The target was the Ig-like domain of Protogenin A from Danio rerio.

Target sequence: STFTQQPASIIVMEGSVARFTCKITATPPPIITWEFNRVTLPLATERITVLPSGVLQIQGVEQRDAGSYRCVAANIVSRRRSTEATLT

Starting nanobody (VHH), numbered sequentially along the chain: QLQLVESGGGLVQAGGSLRLSCTASGSAISMGWFRQGPGKEREFVASINVASGRTYYADSVKGRFTISRDNAKNTLYLQMNSLKSEDTAVYYCAALGFEPGSDLAHHWGKGTRVTVSS

Folding the sequences together gives this model.
């Protein structure tokens, strides 16, 4: 029930694709969601998607996307947050 | 707010069976059962993922308990067979779901008491 992979900070060009990954081993397998600046992101918008693997994908990165990201892993037993990673 | 209401607890002889029910007032991502025996910490019993139907069980109940869900009634069940005295506990329905503001949160029922007599 600890993260085996924390998200890593990234530097991306405006207009490109940004991806954040986190991995955790837990039983039951957790649901992965993401927070931007400590506010929960929707599972999908036109540009921002949480993939089935749990990866956060941001297409067409804009300046307003810059900030702090972390994943939240939850199952019926517990909920855990990763360390924070920045998008610059 | 997601509300969970358990029923079906009672007194049963060892070796017997009992079925617990839990009705939910709203949507959940996963639902499950926990129990707390006398003088013990609350422990996981079983869970089900609502979308996939996949189930998970604590080792102590595998082969004896079956979790299931009726989607139309938004009702969770726990079929408990081959009951033992160590199964005596208050059984709690639990759910993982979204609260307003998109946060994932755990929700708990008030519990239903199961007593297994020898």
């Amino acid at each position: 029930s600890t993260f085996t992979q924390q998200p890593a900070s990234i530097i991306v060009m405006e207009g490109s694709v940004a991806r954040f990954t986190c991995k955790i081993t837990a039983t039951p397998p957790p649901i992965i969601t993401w927070e931007f600046n400590r506010v929960t992101l929707p599972l999908a918008t036109e540009r921002i998607t949480v993939l089935p693997s749990g990866v956060l994908q941001i297409q067409g990165v804009e300046q307003r996307d810059a900030g702090s990201y972390r994943c939240v892993a939850a199952n019926i037993v517990s909920r855990r947050r990763s360390t924070e990673a920045t998008l610059t | 707010q997601l509300q969970l209401v358990e029923s079906g607890g009672g007194l049963v002889q060892a070796g017997g069976s009992l079925r617990l029910s839990c009705t939910a007032s709203g949507s959940a991502i996963s639902m499950g059962w926990f129990r707390q025996g006398p003088g013990k910490e609350r422990e996981f019993v079983a869970s089900i993922n609502v979308a996939s139907g996949r189930t998970y069980y604590a080792d102590s109940v595998k082969g004896r308990f079956t979790i299931s869900r009726d989607n139309a009634k938004n009702t969770l069940y726990l079929q408990m067979n081959s009951l033992k005295s160590e199964d005596t506990a208050v059984y709690y329905c639990a759910a993982l779901g979204f609260e307003p503001g998109s946060d994932l949160a755990h929700h708990w029922g008030k519990g239903t008491r199961v007593t297994v007599s020898s």

All structures, gains, losses and neutral effects described here were computed, not measured.

## Design 1

The p.Ser47Tyr, p.Ala95Tyr variant was predicted to be strongly detrimental. Binder Ser47 had rested against target Ile76, which Ala95 grazed. The variant could not be placed reliably, perhaps because two tyrosines left Ile76 too little room.

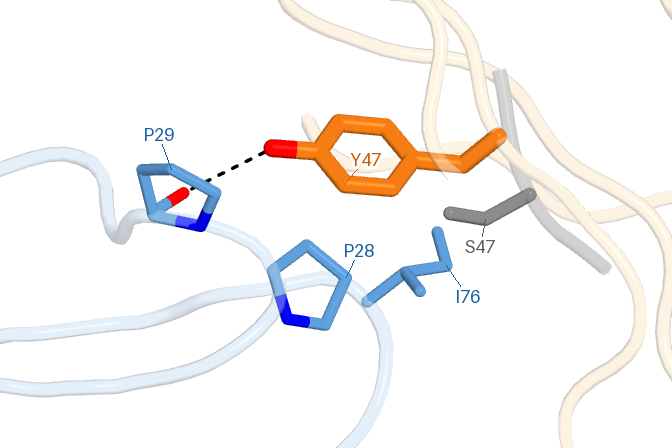
Binder p.Ser47Tyr (old side chain gray, new orange) with target Pro28, Pro29 and Ile76 (blue). Throughout, dashed lines are the polar contacts of just the one model drawn; the text goes by what most predictions agree on, which may be fewer bonds.

## Design 2

With p.Gly32Trp and p.Ser47Phe, the binder was predicted to bind far less readily. Both small residues had bordered target Ile76, and no dependable binding arrangement emerged with aromatic replacements. Crowding was again a plausible cause.

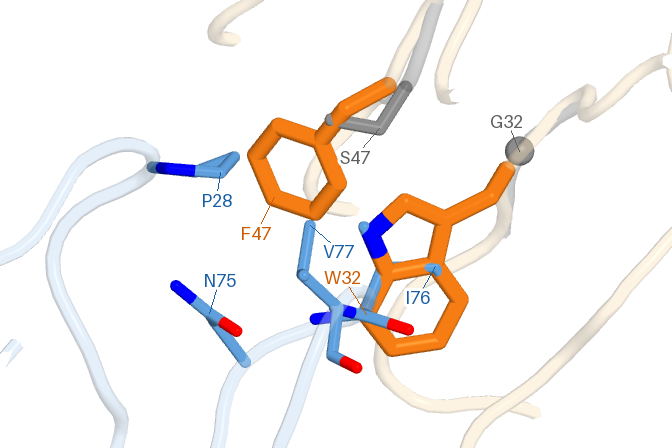
Binder p.Gly32Trp and p.Ser47Phe, overlaid on the baseline pose, with target Pro28, Asn75, Ile76 and Val77.

## Design 3

Together, p.Leu96Thr and p.Ser102Tyr left the modelled hold on the target much looser than the baseline's. Binder Leu96 had packed against target Ala74 and Asn75, and Ser102 against target Thr40. The new complex was too uncertain to show which change mattered.

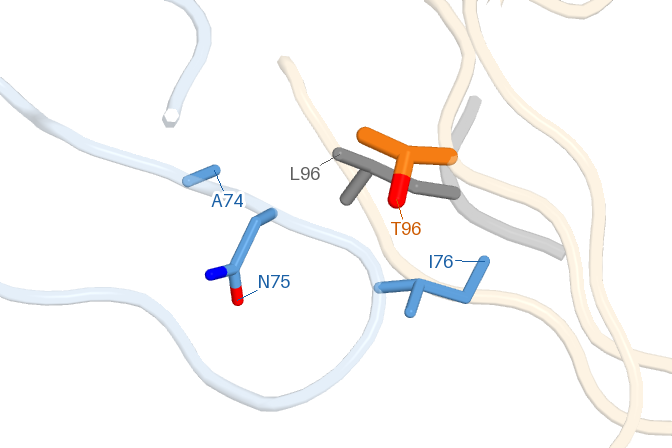
Binder p.Leu96Thr with target Ala74, Asn75 and Ile76.

## Design 4

When p.Asp103Tyr and p.Leu104Gln were introduced, predicted binding weakened sharply. Binder Asp103 had hydrogen-bonded to target Thr40 while lying near the like-charged Glu35, and the binder's Leu104 backbone had bonded to target Arg79. Without a trustworthy structure, the fate of these contacts was unclear.

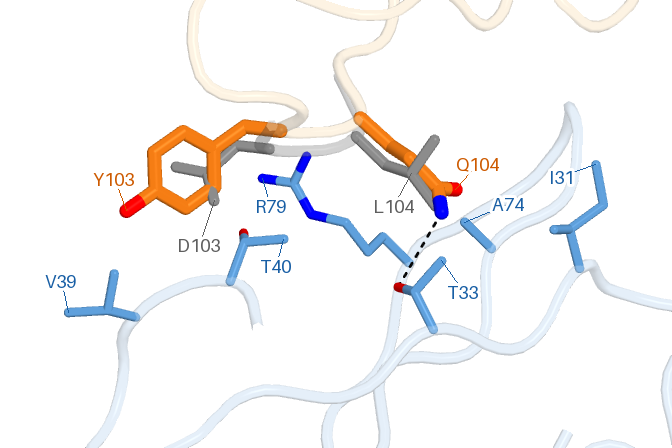
Binder p.Asp103Tyr and p.Leu104Gln with target Ile31, Thr33, Thr40, Ala74 and Arg79.

## Design 5

Our calculations indicated that p.Phe98Tyr favored complex formation, and it became the baseline. Binder Phe98 had packed against target Thr33, whereas the tyrosine only brushed Thr33 and Leu43. Binder Leu104 gained packing on target Ile31, so the benefit may have come from the loop settling differently.

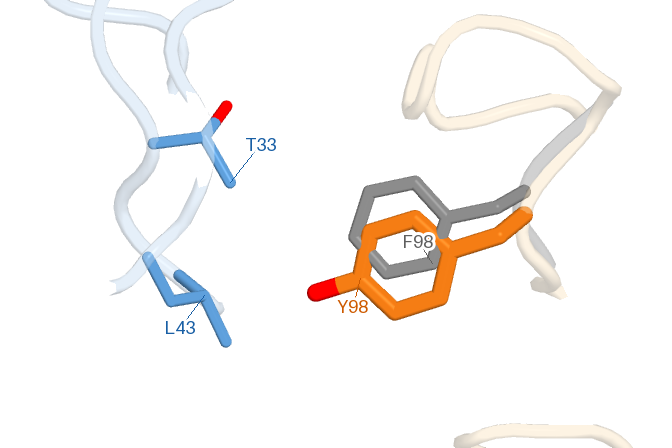
Binder p.Phe98Tyr with target Thr33 and Leu43.

## Design 6

For p.Ser102Gly with p.Asp103Ala, the computed verdict was beneficial, and both were kept. Binder position 103 traded its hydrogen bond to target Thr40 for packing. Gly102 grazed target Thr40, as serine had, and also Thr33. Smaller residues may have let the loop fit more comfortably, although neither substitution was tested alone.

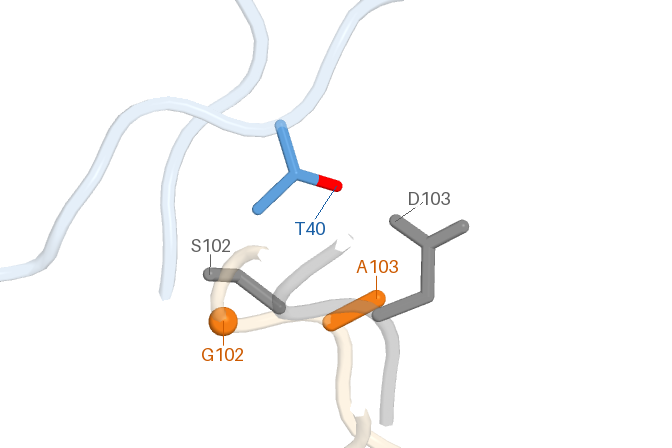
Binder p.Ser102Gly and p.Asp103Ala with target Thr40.

## Design 7

Carrying p.Leu104Phe and p.Ala105Asp, the binder was expected to bind less readily. Phe104 kept leucine's contacts and added packing on target Val72 and Arg79, while Asp105 lost alanine's light touch on Arg79.

Elsewhere, binder Tyr56 and Ala103 lost packing on target Thr27 and Thr40, respectively, and binder His106 lost its hydrogen bond to the target's Ile76 backbone. The local gain apparently came at the expense of the wider fit.

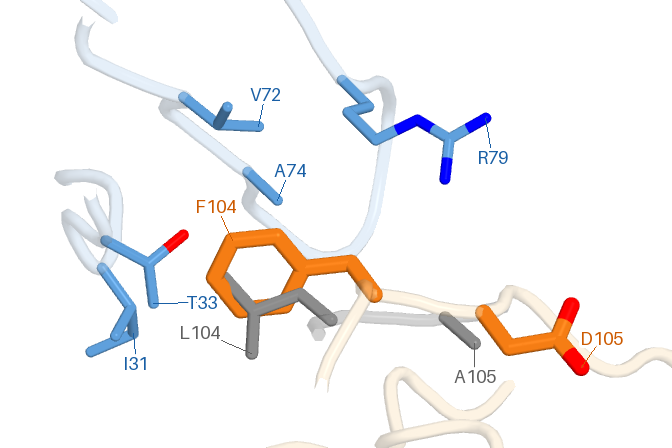
Binder p.Leu104Phe and p.Ala105Asp with target Ile31, Thr33, Val72, Ala74 and Arg79.

## Design 8

The pair p.Ala94Leu and p.Gly102Thr left the predicted hold far looser. Binder Leu94 pressed on target Ile76, which alanine had only grazed, and Thr102 skimmed target Thr40, Leu41 and Pro42. However, binder Phe34 lost its packing on Ile76, and Phe44 on target Val77. The leucine may have pushed this target loop away from the two rings.

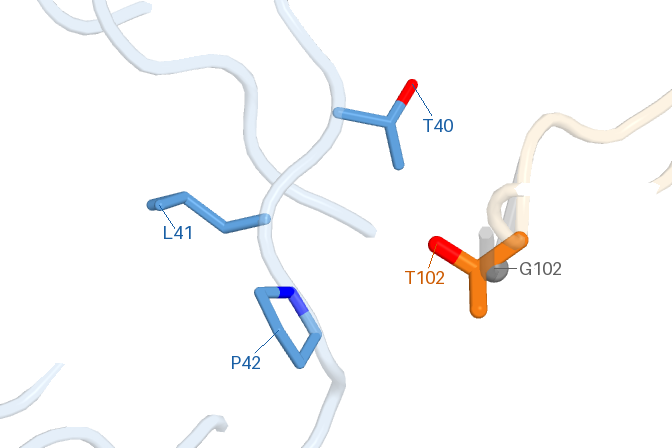
Binder p.Gly102Thr with target Thr40, Leu41 and Pro42.

## Design 9

Once p.Met31Tyr and p.Ala94Phe were introduced, computed binding weakened greatly. Both original binder residues had lightly touched target Ile76. No reliable complex was obtained, possibly because the rings took up space that Ile76 needed.

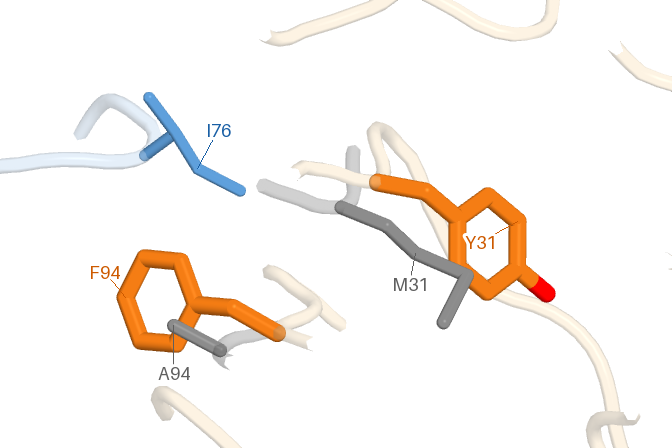
Binder p.Met31Tyr and p.Ala94Phe with target Ile76.

## Design 10

Our calculations indicated that p.Ile29Thr with p.Gly97Ala favored complex formation, and both joined the baseline. Binder Thr29 lay against target Ile31 as isoleucine had, position 97 made no steady contact before or after, and binder Leu104 lost packing on target Thr33. These contacts did not explain the gain.

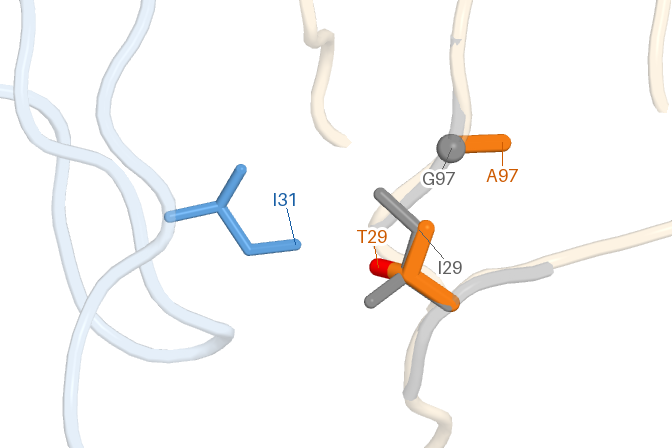
Binder p.Ile29Thr and p.Gly97Ala with target Ile31.

## Design 11

The p.Arg54Asp, p.Ala103Glu combination was predicted to be inconsequential and was not kept. Neither residue at binder position 54 engaged the target consistently. Glu103 retained packing on target Thr40 and added a salt bridge to Arg79, while binder Ala94 gained packing on target Ile76, all without evident benefit.

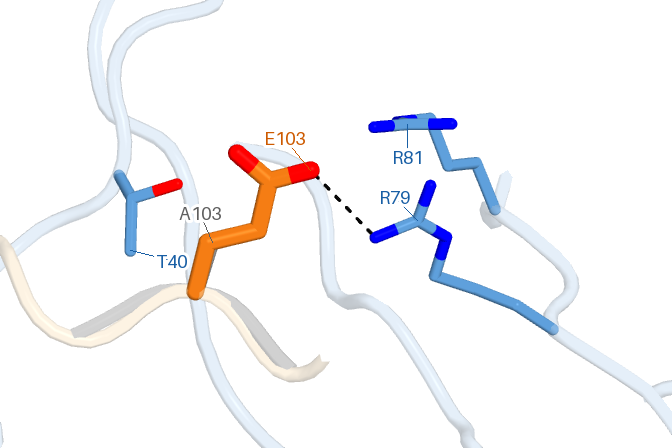
Binder p.Ala103Glu with target Thr40, Arg79 and Arg81.

## Design 12

With p.Leu96Ser and p.His106Leu, the binder was predicted to bind much less readily. Its His106 had hydrogen-bonded to the backbone of target Asn75 and Ile76 and packed against Ile76 and Ser78. A leucine side chain cannot make those bonds, and serine at 96 would offer target Ala74 and Asn75 less surface. Either loss could have mattered, but the variant's placement was unresolved.

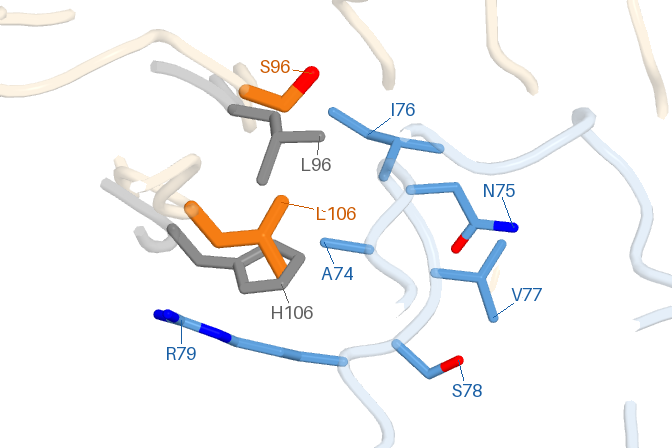
Binder p.Leu96Ser and p.His106Leu with target Ala74 through Arg79.

## Design 13

Combining p.Ala103Glu and p.Ala105Ser left the modelled hold about as it was, and the baseline stood. Binder Glu103 again paired with target Arg79, which Ser105 brushed just as alanine had. Binder Ala94 again gained packing on target Ile76.

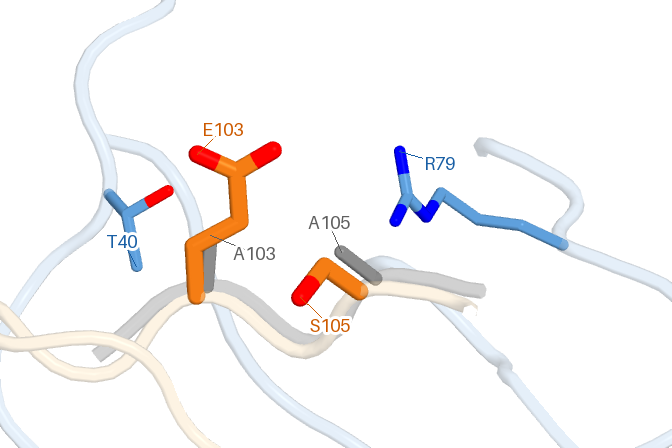
Binder p.Ala103Glu and p.Ala105Ser with target Thr40 and Arg79.

## Design 14

When p.Ala103Glu was introduced alone, predicted binding stayed about the same, so alanine remained. The glutamate preserved packing on target Thr40 and formed the salt bridge to Arg79. The cost of stripping water from both charges may have cancelled their attraction.

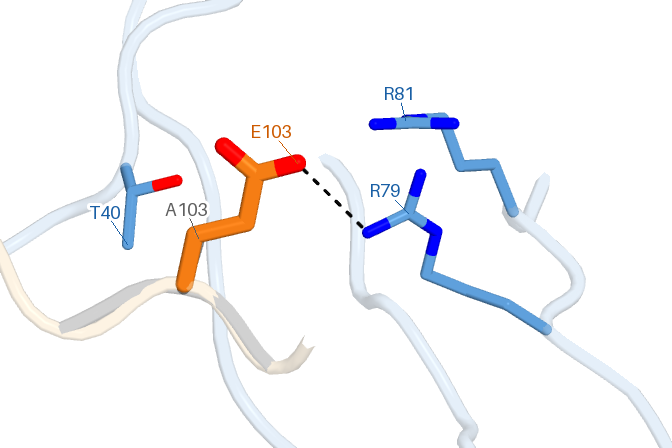
Binder p.Ala103Glu with target Thr40, Arg79 and Arg81.

## Design 15

Our calculations indicated that p.Leu96Val with p.Ala103Val strongly disfavored complex formation. Binder Val103 still packed on target Thr40, but position 96 shifted from target Ala74 and Asn75 to Ile76, where binder Ala94 also gained packing. This suggested that leucine's reach mattered, although the pair did not isolate it.

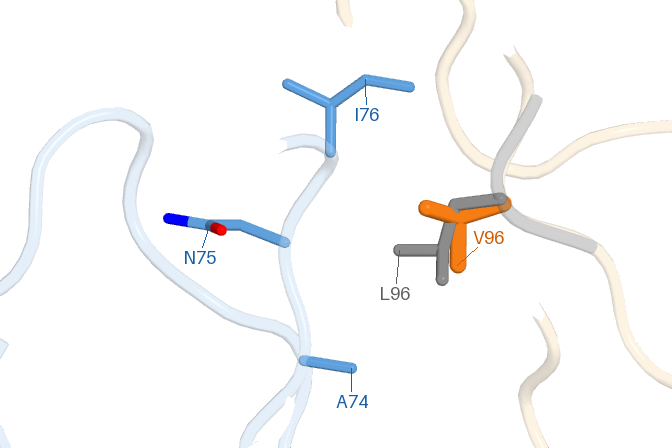
Binder p.Leu96Val with target Ala74, Asn75 and Ile76.

## Design 16

For p.Thr29Met with p.Tyr56Ile, the computed verdict was detrimental. Binder Met29 maintained the contact with target Ile31. Binder Tyr56 had covered target Thr27, Pro28 and Pro29, whereas isoleucine reached only Pro28. Aromatic rings stack well on prolines, so losing this one plausibly contributed.

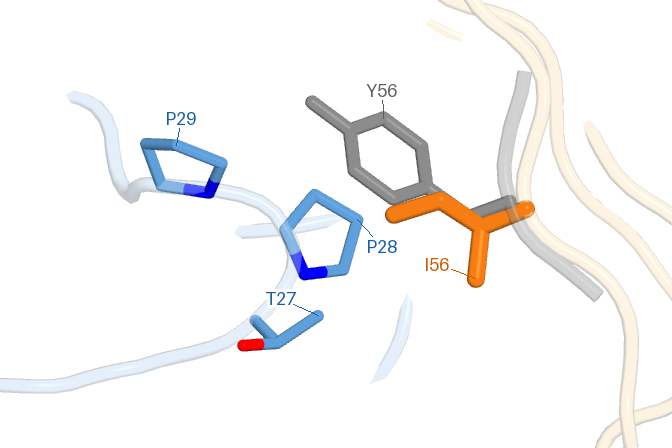
Binder p.Tyr56Ile with target Thr27, Pro28 and Pro29.

## Design 17

Bearing p.Ala95Val, the binder was expected to bind far less readily. Its Ala95 had only grazed target Ile76, yet valine gave no credible binding arrangement. Even a small branched side chain may have crowded Ile76 or distorted the base of the binder's loop.

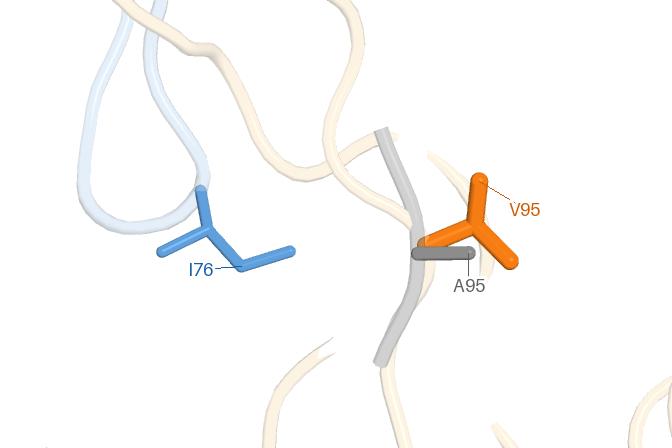
Binder p.Ala95Val, overlaid on the baseline pose, with target Ile76.

## Final sequence and target preferences

Design 10 ranked best, with predicted binding far better than the start. It carried p.Ile29Thr, p.Gly97Ala, p.Phe98Tyr, p.Ser102Gly and p.Asp103Ala.

Final sequence: QLQLVESGGGLVQAGGSLRLSCTASGSATSMGWFRQGPGKEREFVASINVASGRTYYADSVKGRFTISRDNAKNTLYLQMNSLKSEDTAVYYCAALAYEPGGALAHHWGKGTRVTVSS

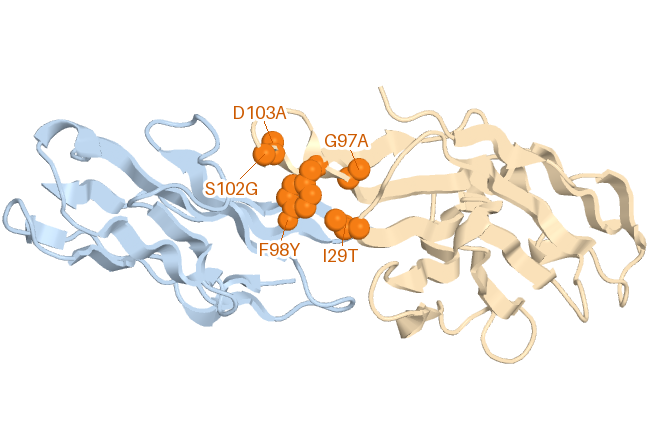
The final complex, with the target pale blue, the binder pale orange and side chains that differ from the start as orange spheres.

The predictions favored a binder that cradled target Ile76 and Val77 with aromatic Phe34 and Phe44 and a small Ser47. Beside them, binder Leu96 reached target Ala74 and Asn75, and His106 hydrogen-bonded to the target backbone. Farther out, binder Tyr56 covered target Pro28 and Pro29, while Leu104 packed on target Ile31 and Ala74 and made a backbone hydrogen bond to Arg79.

Tyrosine was preferred to phenylalanine at binder position 98. Gly102 with Ala103, and Thr29 with Ala97, were favored as pairs, while a salt bridge from position 103 added no clear benefit. The models disfavored variants that shortened Leu96 or replaced Tyr56, Leu104 or His106, though each included a second substitution. Most consistently, they disfavored extra bulk around target Ile76, at binder positions 31, 32, 47, 94 and 95, of which only 95 was tested alone.